The target was COX assembly mitochondrial protein from ants (Formicidae).

Target sequence, possibly a single domain: MKRFVLVYIFTVISGDPNDRSLRKVEKDVLIPKLMREITRAEKCANEVNDFNECCVNFGLRMIIKCRKENAQMKTCMEKWYYNDDFIKECTEQYLNERSEYRRTGIPKKGRNKRLETSL

Starting antibody Fv, numbered sequentially along each chain: VH: QVQLQQSGTELMRPGASVKISCKAFGYISALDEMNWMKQRPGQGLDWIGYIQFVGGETTNNRKFKGKATLTVDRSSSTAYMELSSLTSEDSAVYYCARKLGGRGGLEYWGQGTLVTVSA VL: DIVLTQSPTYLAVSLGQRATISCRASESLEDYDVNFLHWYQQKPGQPPKLLIYRASNLDSGIPARFSGSGSRTDFTLTINPVETDDVATYYCQQNPDDTVTFGSGTKLEIK

Predicted complex (target, then binder):
Amino acid sequence: MKRFVLVYIFTVISGDPNDRSLRKVEKDVLIPKLMREITRAEKCANEVNDFNECCVNFGLRMIIKCRKENAQMKTCMEKWYYNDDFIKECTEQYLNERSEYRRTGIPKKGRNKRLETSL
Amino acid sequence: QVQLQQSGTELMRPGASVKISCKAFGYISALDEMNWMKQRPGQGLDWIGYIQFVGGETTNNRKFKGKATLTVDRSSSTAYMELSSLTSEDSAVYYCARKLGGRGGLEYWGQGTLVTVSA
Amino acid sequence: DIVLTQSPTYLAVSLGQRATISCRASESLEDYDVNFLHWYQQKPGQPPKLLIYRASNLDSGIPARFSGSGSRTDFTLTINPVETDDVATYYCQQNPDDTVTFGSGTKLEIK
Repeated sequence: MKRFVLVYIFTVISGDPNDRSLRKVEKDVLIPKLMREITRAEKCANEVNDFNECCVNFGLRMIIKCRKENAQMKTCMEKWYYNDDFIKECTEQYLNERSEYRRTGIPKKGRNKRLETSL
Repeated sequence: QVQLQQSGTELMRPGASVKISCKAFGYISALDEMNWMKQRPGQGLDWIGYIQFVGGETTNNRKFKGKATLTVDRSSSTAYMELSSLTSEDSAVYYCARKLGGRGGLEYWGQGTLVTVSA
Repeated sequence: DIVLTQSPTYLAVSLGQRATISCRASESLEDYDVNFLHWYQQKPGQPPKLLIYRASNLDSGIPARFSGSGSRTDFTLTINPVETDDVATYYCQQNPDDTVTFGSGTKLEIK
């Protein structure tokens, strides 16, 4: 599967780079989105891989045949969604990326492109 | 089944203070907020403020500054609201309600605590 | 503060028909294409219950006959078909910023 370079739809272009406050959309949408991306790619990579392999094996029948793999993946992702240390790390990562963007005007996805392609 | 349990009815005299508890069950995310609302008989809902479970930061409705003080005990997953200098205008049902960080609405509500202030 | 104006204040609807409740905000509730408007049902002696979050998302366990629509300043809660269990007061609520306000409520009655 190709790793898409996500165009980072930034939500806070102007503002103080040192401001650490969060808007509701950041709390309710953007940080949860970041958390899902990291859990799928890193924390639950094995469970995601097992589900993807099952989907390849069964094609359109995956909805029926891959229920256990889907449940295992969902359970893993839910575990990390409620992990306080993980939430804190993702919140800090979000704030640091926002701060750098406010300082430089360069989205993280653009700055980290070389690192993403080495995967 | 029960997600928020509030303390029981309070019969108070003018000038006193009362502290209402709201115990949360289940996982609590660092993105969650505990909100407090006032509802007089037959009337709508007045928002008092919210407090973050992690870190204890508060945001209060200006209307209730000096009247209501919000605190949290993370170890017992319990939020508190203290109403000071009670008058008959403070006679109402008070609700706690938990905003989930990934949603934005007030997902879980306590059963309400009736406070009656009479001379 | 953002004012939420609900209409109508009282609504009588025949069993099996459609009920439509409006909520108008004094300022846009939209941030990054997300509308921070939520709908609640409250029956006498009970706490409010969340129906719809962020304008159009049905909360878990809520019947599909409830739906929400609208954006920015104009929002609608639709109940179709209305059942006897739907007799209640309905509130909209906003929170795109740090403050929270509720609409004044719409009381739904059968017939």

All structures and effects described here were computed, and none was confirmed by experiment.

## Design 1

The predicted effect of VH A30I+L31R+K99Q on the starting Fv was positive. VH A30 had only grazed the target, whereas isoleucine lay against target D84, I87 and K88, with a backbone hydrogen bond to D84. VH R31 kept the leucine's contact with target I87 and added a hydrogen bond to Y81. VH K99 had paired with target D28 but sat near the like charge of K24, and neutral glutamine hydrogen-bonded to both. Any of these swaps could have contributed, and together they formed the current lead.

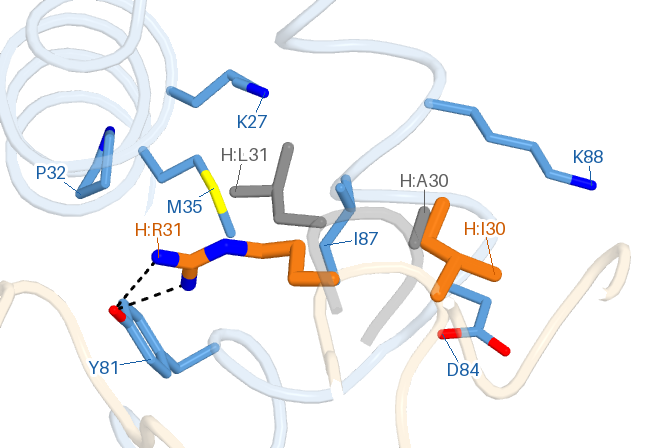
VH L31R and A30I near target Y81, D84, I87 and K88, with old side chains gray, new ones orange and target residues blue. Each close-up shows one of several predicted models, with close polar atoms joined by dashes; the text counts only contacts that most of the models share.

## Design 2

With VH R31L+G104S and VL Y32E, predicted affinity was essentially unchanged. Leucine at VH 31 gave up the hydrogen bond to target Y81, while VH S104 gained one to target D28. VL E32 traded the tyrosine's contacts with target Y8 and L30 for a salt bridge to R23. Gains and losses may have cancelled, and the current lead stayed.

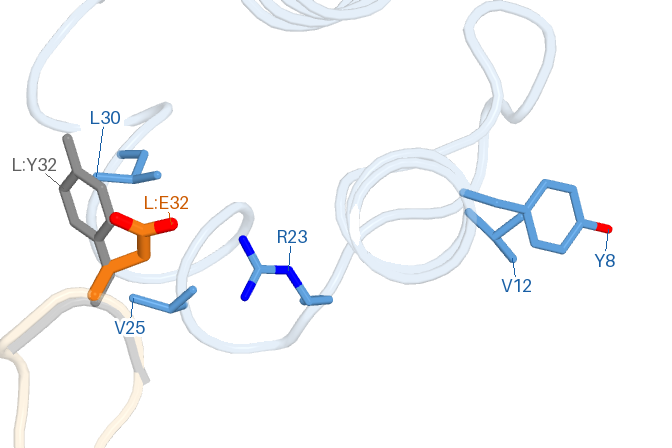
VL Y32E near target Y8, R23, V25 and L30.

## Design 3

VH I30V with VL D31F+D33T was far less likely to bind, by the model. No reliable complex emerged, leaving only the old contacts as clues. Phenylalanine could not reproduce the salt bridge from VL D31 to target R23, and valine shortened a well-packed side chain at VH 30. VL D33 had made no consistent contact. The swaps were dropped.

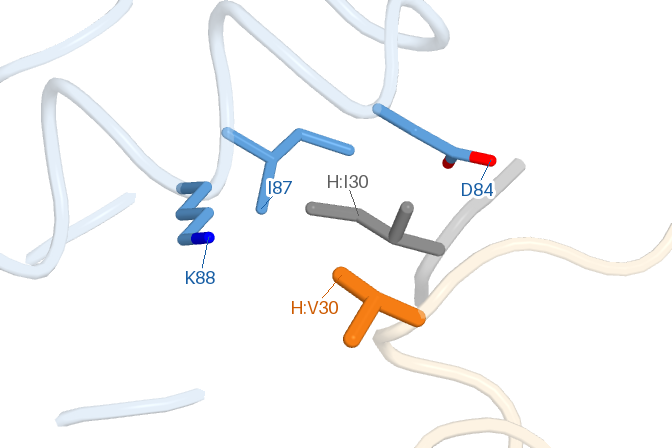
VH I30V beside target D84, I87 and K88.

## Design 4

VH R31G with VL P96L had a strongly negative predicted effect and was not kept. The binder's placement became uncertain. Glycine removed the side chain that had reached target Y81 and I87. VL P96 had only brushed target K24, but proline restricts the backbone, so replacing it may have altered the loop.

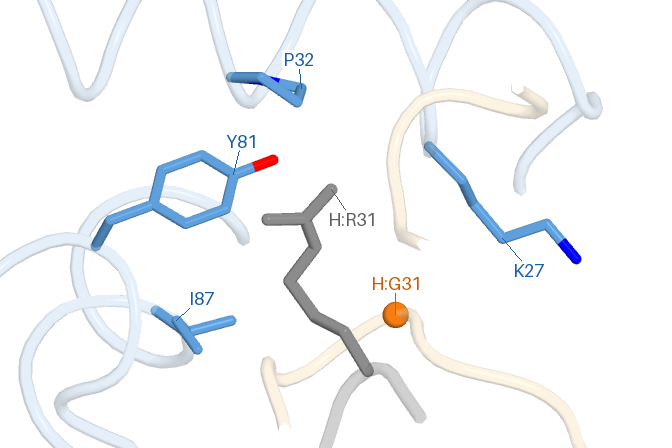
VH R31G laid onto the earlier design's pose, with target K27, P32, Y81 and I87.

## Design 5

Combining VH S29V with VL Y32M+F36I decreased predicted affinity sharply, and the current lead stood. The model found no dependable binding arrangement. Previously, VH S29 had rested on target Y82, VL Y32 on target Y8, V25 and L30, and VL F36 on target K24 and V25. Losing the broad ring at VL 36 was a plausible cause, though it was not tested alone.

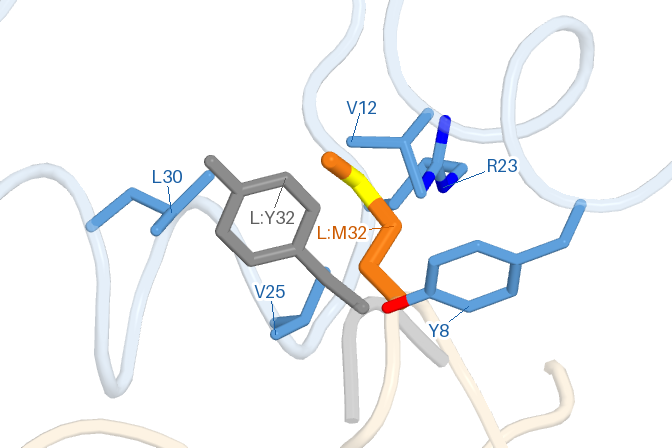
VL Y32M laid onto the earlier design's pose, near target Y8, V25 and L30.

## Design 6

VH V54K with VL N95D was more likely to bind, by the model. VH V54 had lacked a stable partner, but lysine formed a salt bridge with target D84, which lost its pairing with VH R74. At VL 95, aspartate turned a marginal contact with target K24 into close packing and a salt bridge. Each swap placed an opposite charge beside a charged target residue, and both entered the current lead.

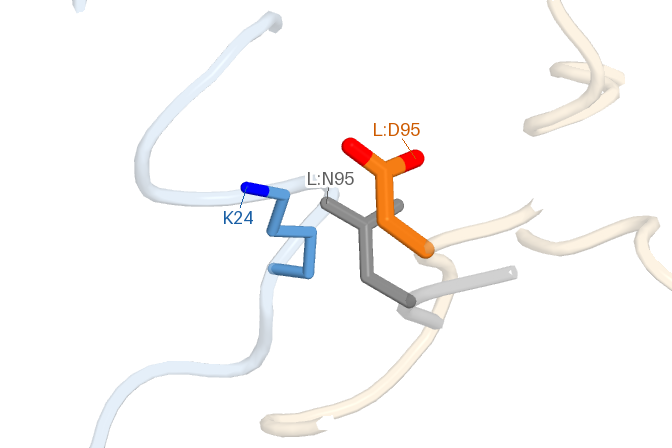
VL N95D beside target K24.

## Design 7

After VL Y32E+D97N, predicted affinity increased. VL E32 let go of target L30, stayed against V25 and formed a salt bridge with R23. Elsewhere, VH R31 gained a hydrogen bond to the backbone of target Y81. VL 97 had no lasting contact before or after, which made the glutamate the likelier contributor. This design became the current lead.

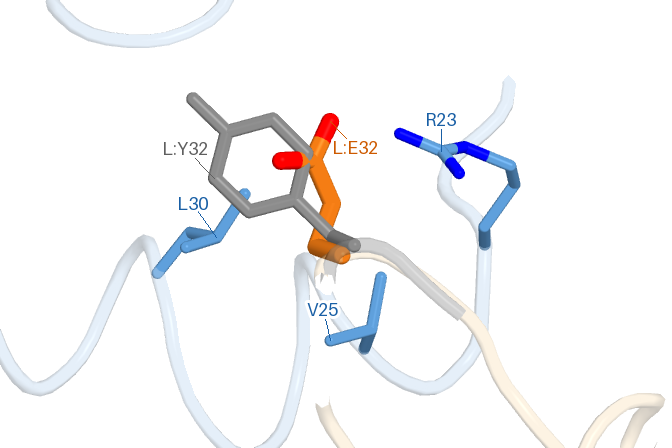
VL Y32E with target R23, V25 and L30.

## Design 8

For VH S29G+Q99D+R103K, the predicted effect was negative. VH D99 formed a salt bridge with target K24 but lay near acidic D28, mirroring the conflict of the original lysine. Either charge at this position probably met some repulsion. VH G29 lost the serine's contact with target Y82, and VL E32 lost its bridge to target R23, while VH 103 remained peripheral. None of the swaps was kept.

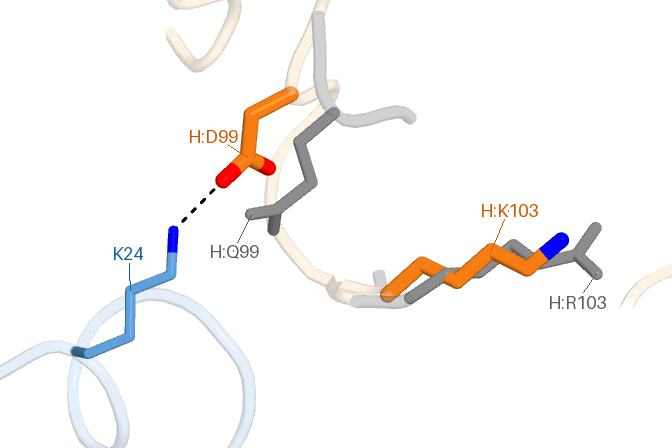
VH Q99D and R103K with target K24, the old binder laid onto the new pose.

## Design 9

VH I30F with VL D98S decreased predicted affinity. VH F30 kept the backbone hydrogen bond to target D84 and the contact with K88, but no longer nestled against D84 and I87, suggesting that a flat ring fitted less well than isoleucine. VL S98 lost the aspartate's salt bridge to target K27, although VH E33 gained one. The current lead was retained.

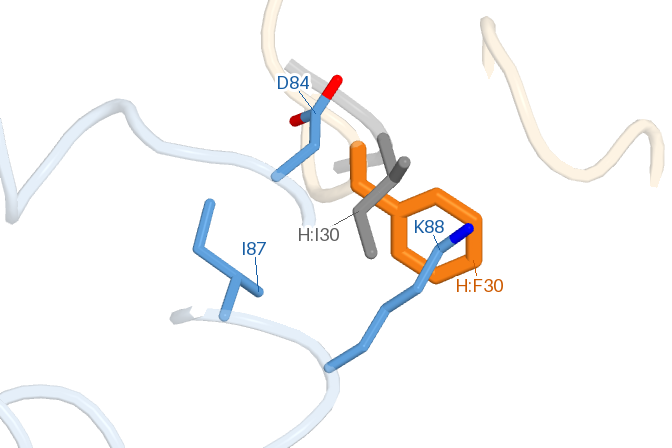
VH I30F against target D84, I87 and K88.

## Design 10

VH R31W+K54Y left the Fv less likely to bind, by the model, and was set aside. Tryptophan touched target I87 but lost the arginine's hydrogen bonds to Y81. Tyrosine gave up the salt bridge to target D84 and only skimmed K88. Aromatic bulk apparently did not make up for these polar contacts.

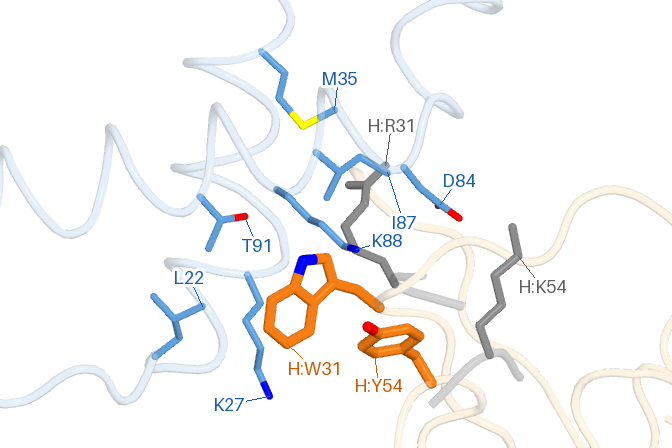
VH R31W and K54Y among target M35, D84, I87 and K88.

## Design 11

The predicted effect of VL F36G+P96L was strongly negative, so neither swap was carried forward. No trustworthy pose was obtained. Glycine removed the ring that had covered target K24 and V25, and leucine may have reshaped the neighbouring loop. Both positions had also changed in earlier steep declines, always alongside other swaps, so their shares remained unclear.

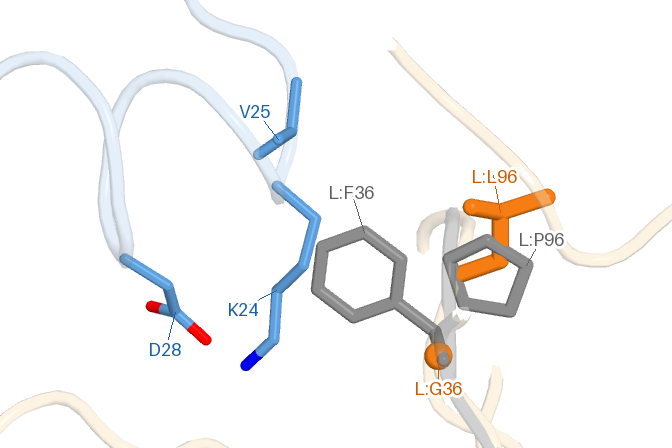
VL F36G and P96L laid onto the earlier design's pose, with target K24, V25 and D28.

## Design 12

VH Q52Y+L100V+G104S increased predicted affinity and became the current lead. All three positions had made little or no contact. Now VH Y52 hydrogen-bonded to target K27, VH V100 settled against target Y82, and the small hydroxyl side chain of VH S104 bonded to target D28. VH R31 gained contact with target M35 and kept its bond to the Y81 backbone, though not to the side chain.

VH G104S and VL Y32E had now each featured in an improvement, hinting that VH R31L had offset them in design 2.

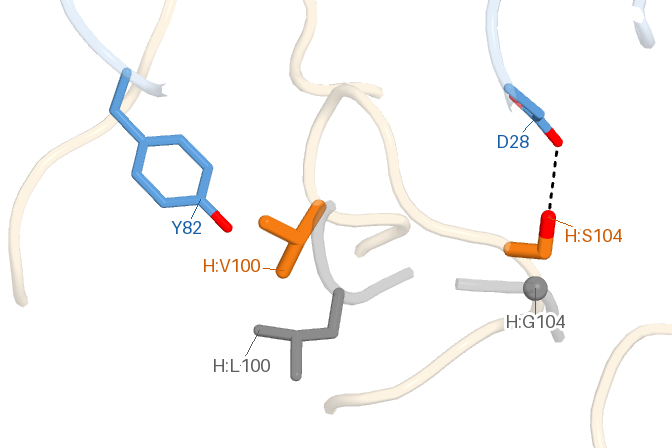
VH L100V and G104S with target D28 and Y82.

## Design 13

With VH R31W+Q99D, predicted affinity decreased greatly. Tryptophan spread over target L22, K27, I87 and T91 but left M35 and Y81. Aspartate again paired with target K24 while sitting close to D28. Hydrogen bonds from VH Y27 and R103 to target Y82 also disappeared, suggesting a disturbance beyond the swapped positions. The current lead held.

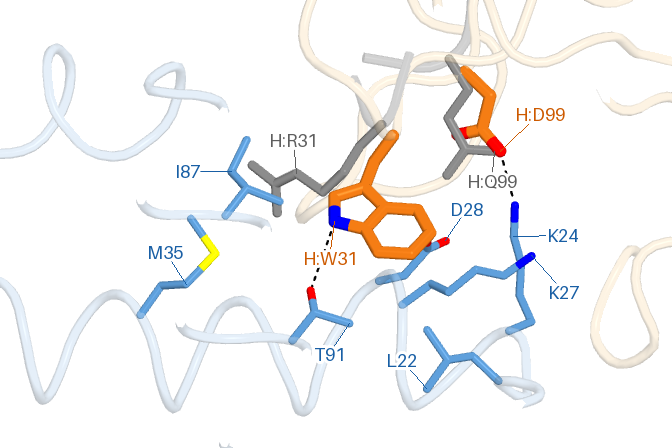
VH R31W and Q99D near target L22, K24, K27, D28 and I87.

## Design 14

The Fv carrying VH R31F+R103K was less likely to bind, by the model. Phenylalanine contacted target L22 and I87, but its ring could not donate a hydrogen bond to the Y81 backbone. VH R103 had by now acquired a hydrogen bond to target Y82, which lysine lost despite having the same charge. Arginine's reach and hydrogen-bonding group may have mattered at both sites. The swaps were discarded.

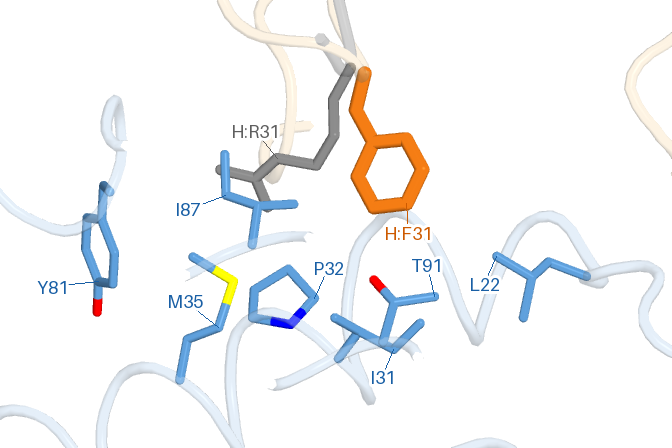
VH R31F among target L22, M35, Y81 and I87.

## Design 15

VH I30V+R31N with VL D31I had a large negative predicted effect and was not adopted. The complex could not be modelled with confidence. Judging from the old contacts, the shorter VH side chains may have fallen short of target Y81 and I87, while isoleucine at VL 31 had no charge to pair with target R23.

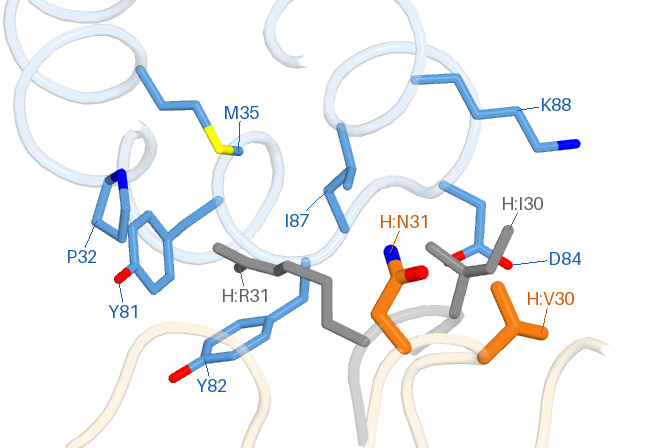
VH R31N and I30V laid onto the earlier design's pose, near target M35, Y81, D84, I87 and K88.

## Final design

Design 12 was the best overall, with a confidently modelled interface and far higher predicted affinity than the start. It carried VH A30I+L31R+Q52Y+V54K+K99Q+L100V+G104S and VL Y32E+N95D+D97N.

Final sequence: VH: QVQLQQSGTELMRPGASVKISCKAFGYISIRDEMNWMKQRPGQGLDWIGYIYFKGGETTNNRKFKGKATLTVDRSSSTAYMELSSLTSEDSAVYYCARQVGGRSGLEYWGQGTLVTVSA VL: DIVLTQSPTYLAVSLGQRATISCRASESLEDEDVNFLHWYQQKPGQPPKLLIYRASNLDSGIPARFSGSGSRTDFTLTINPVETDDVATYYCQQDPNDTVTFGSGTKLEIK

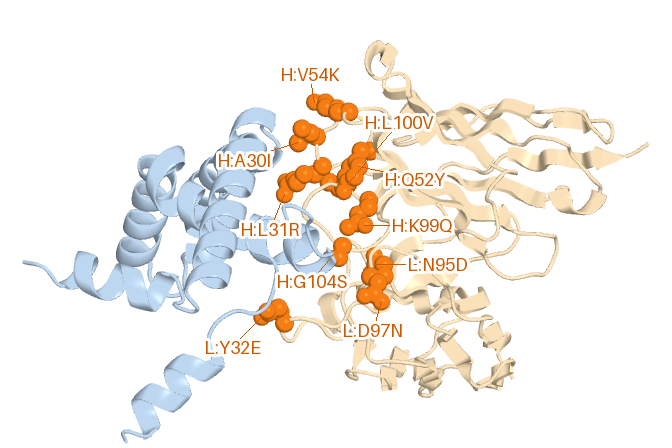
The whole final complex, with the target pale blue, the binder pale orange and side chains that differ from the start as orange spheres.

## What the target wanted

Because swaps always came in groups, preferences at single positions were inferences. Around the target's basic R23, K24 and K27, the predictions favored acidic partners: VL D31 and E32 for R23, VL D95 for K24, and VH E33 and VL D98 for K24 and K27. VH Y50 and Y52 added hydrogen bonds to target K27. Near target D28, they favored neutral hydrogen-bonding side chains, namely VH Q99 and S104. VL V34 and the ring of VL F36 covered target V25.

Along target Y81 to K88, the predictions favored isoleucine at VH 30 for packing, arginine at VH 31 for packing combined with hydrogen bonding, and lysine at VH 54 opposite target D84. VH Y27, V100 and R103 engaged target Y82.

They disfavored designs with a charge at VH 99, an aromatic or short residue at VH 31, valine or phenylalanine at VH 30, a hydrophobic residue at VL 31, a smaller side chain at VL 36, or leucine in place of VL P96.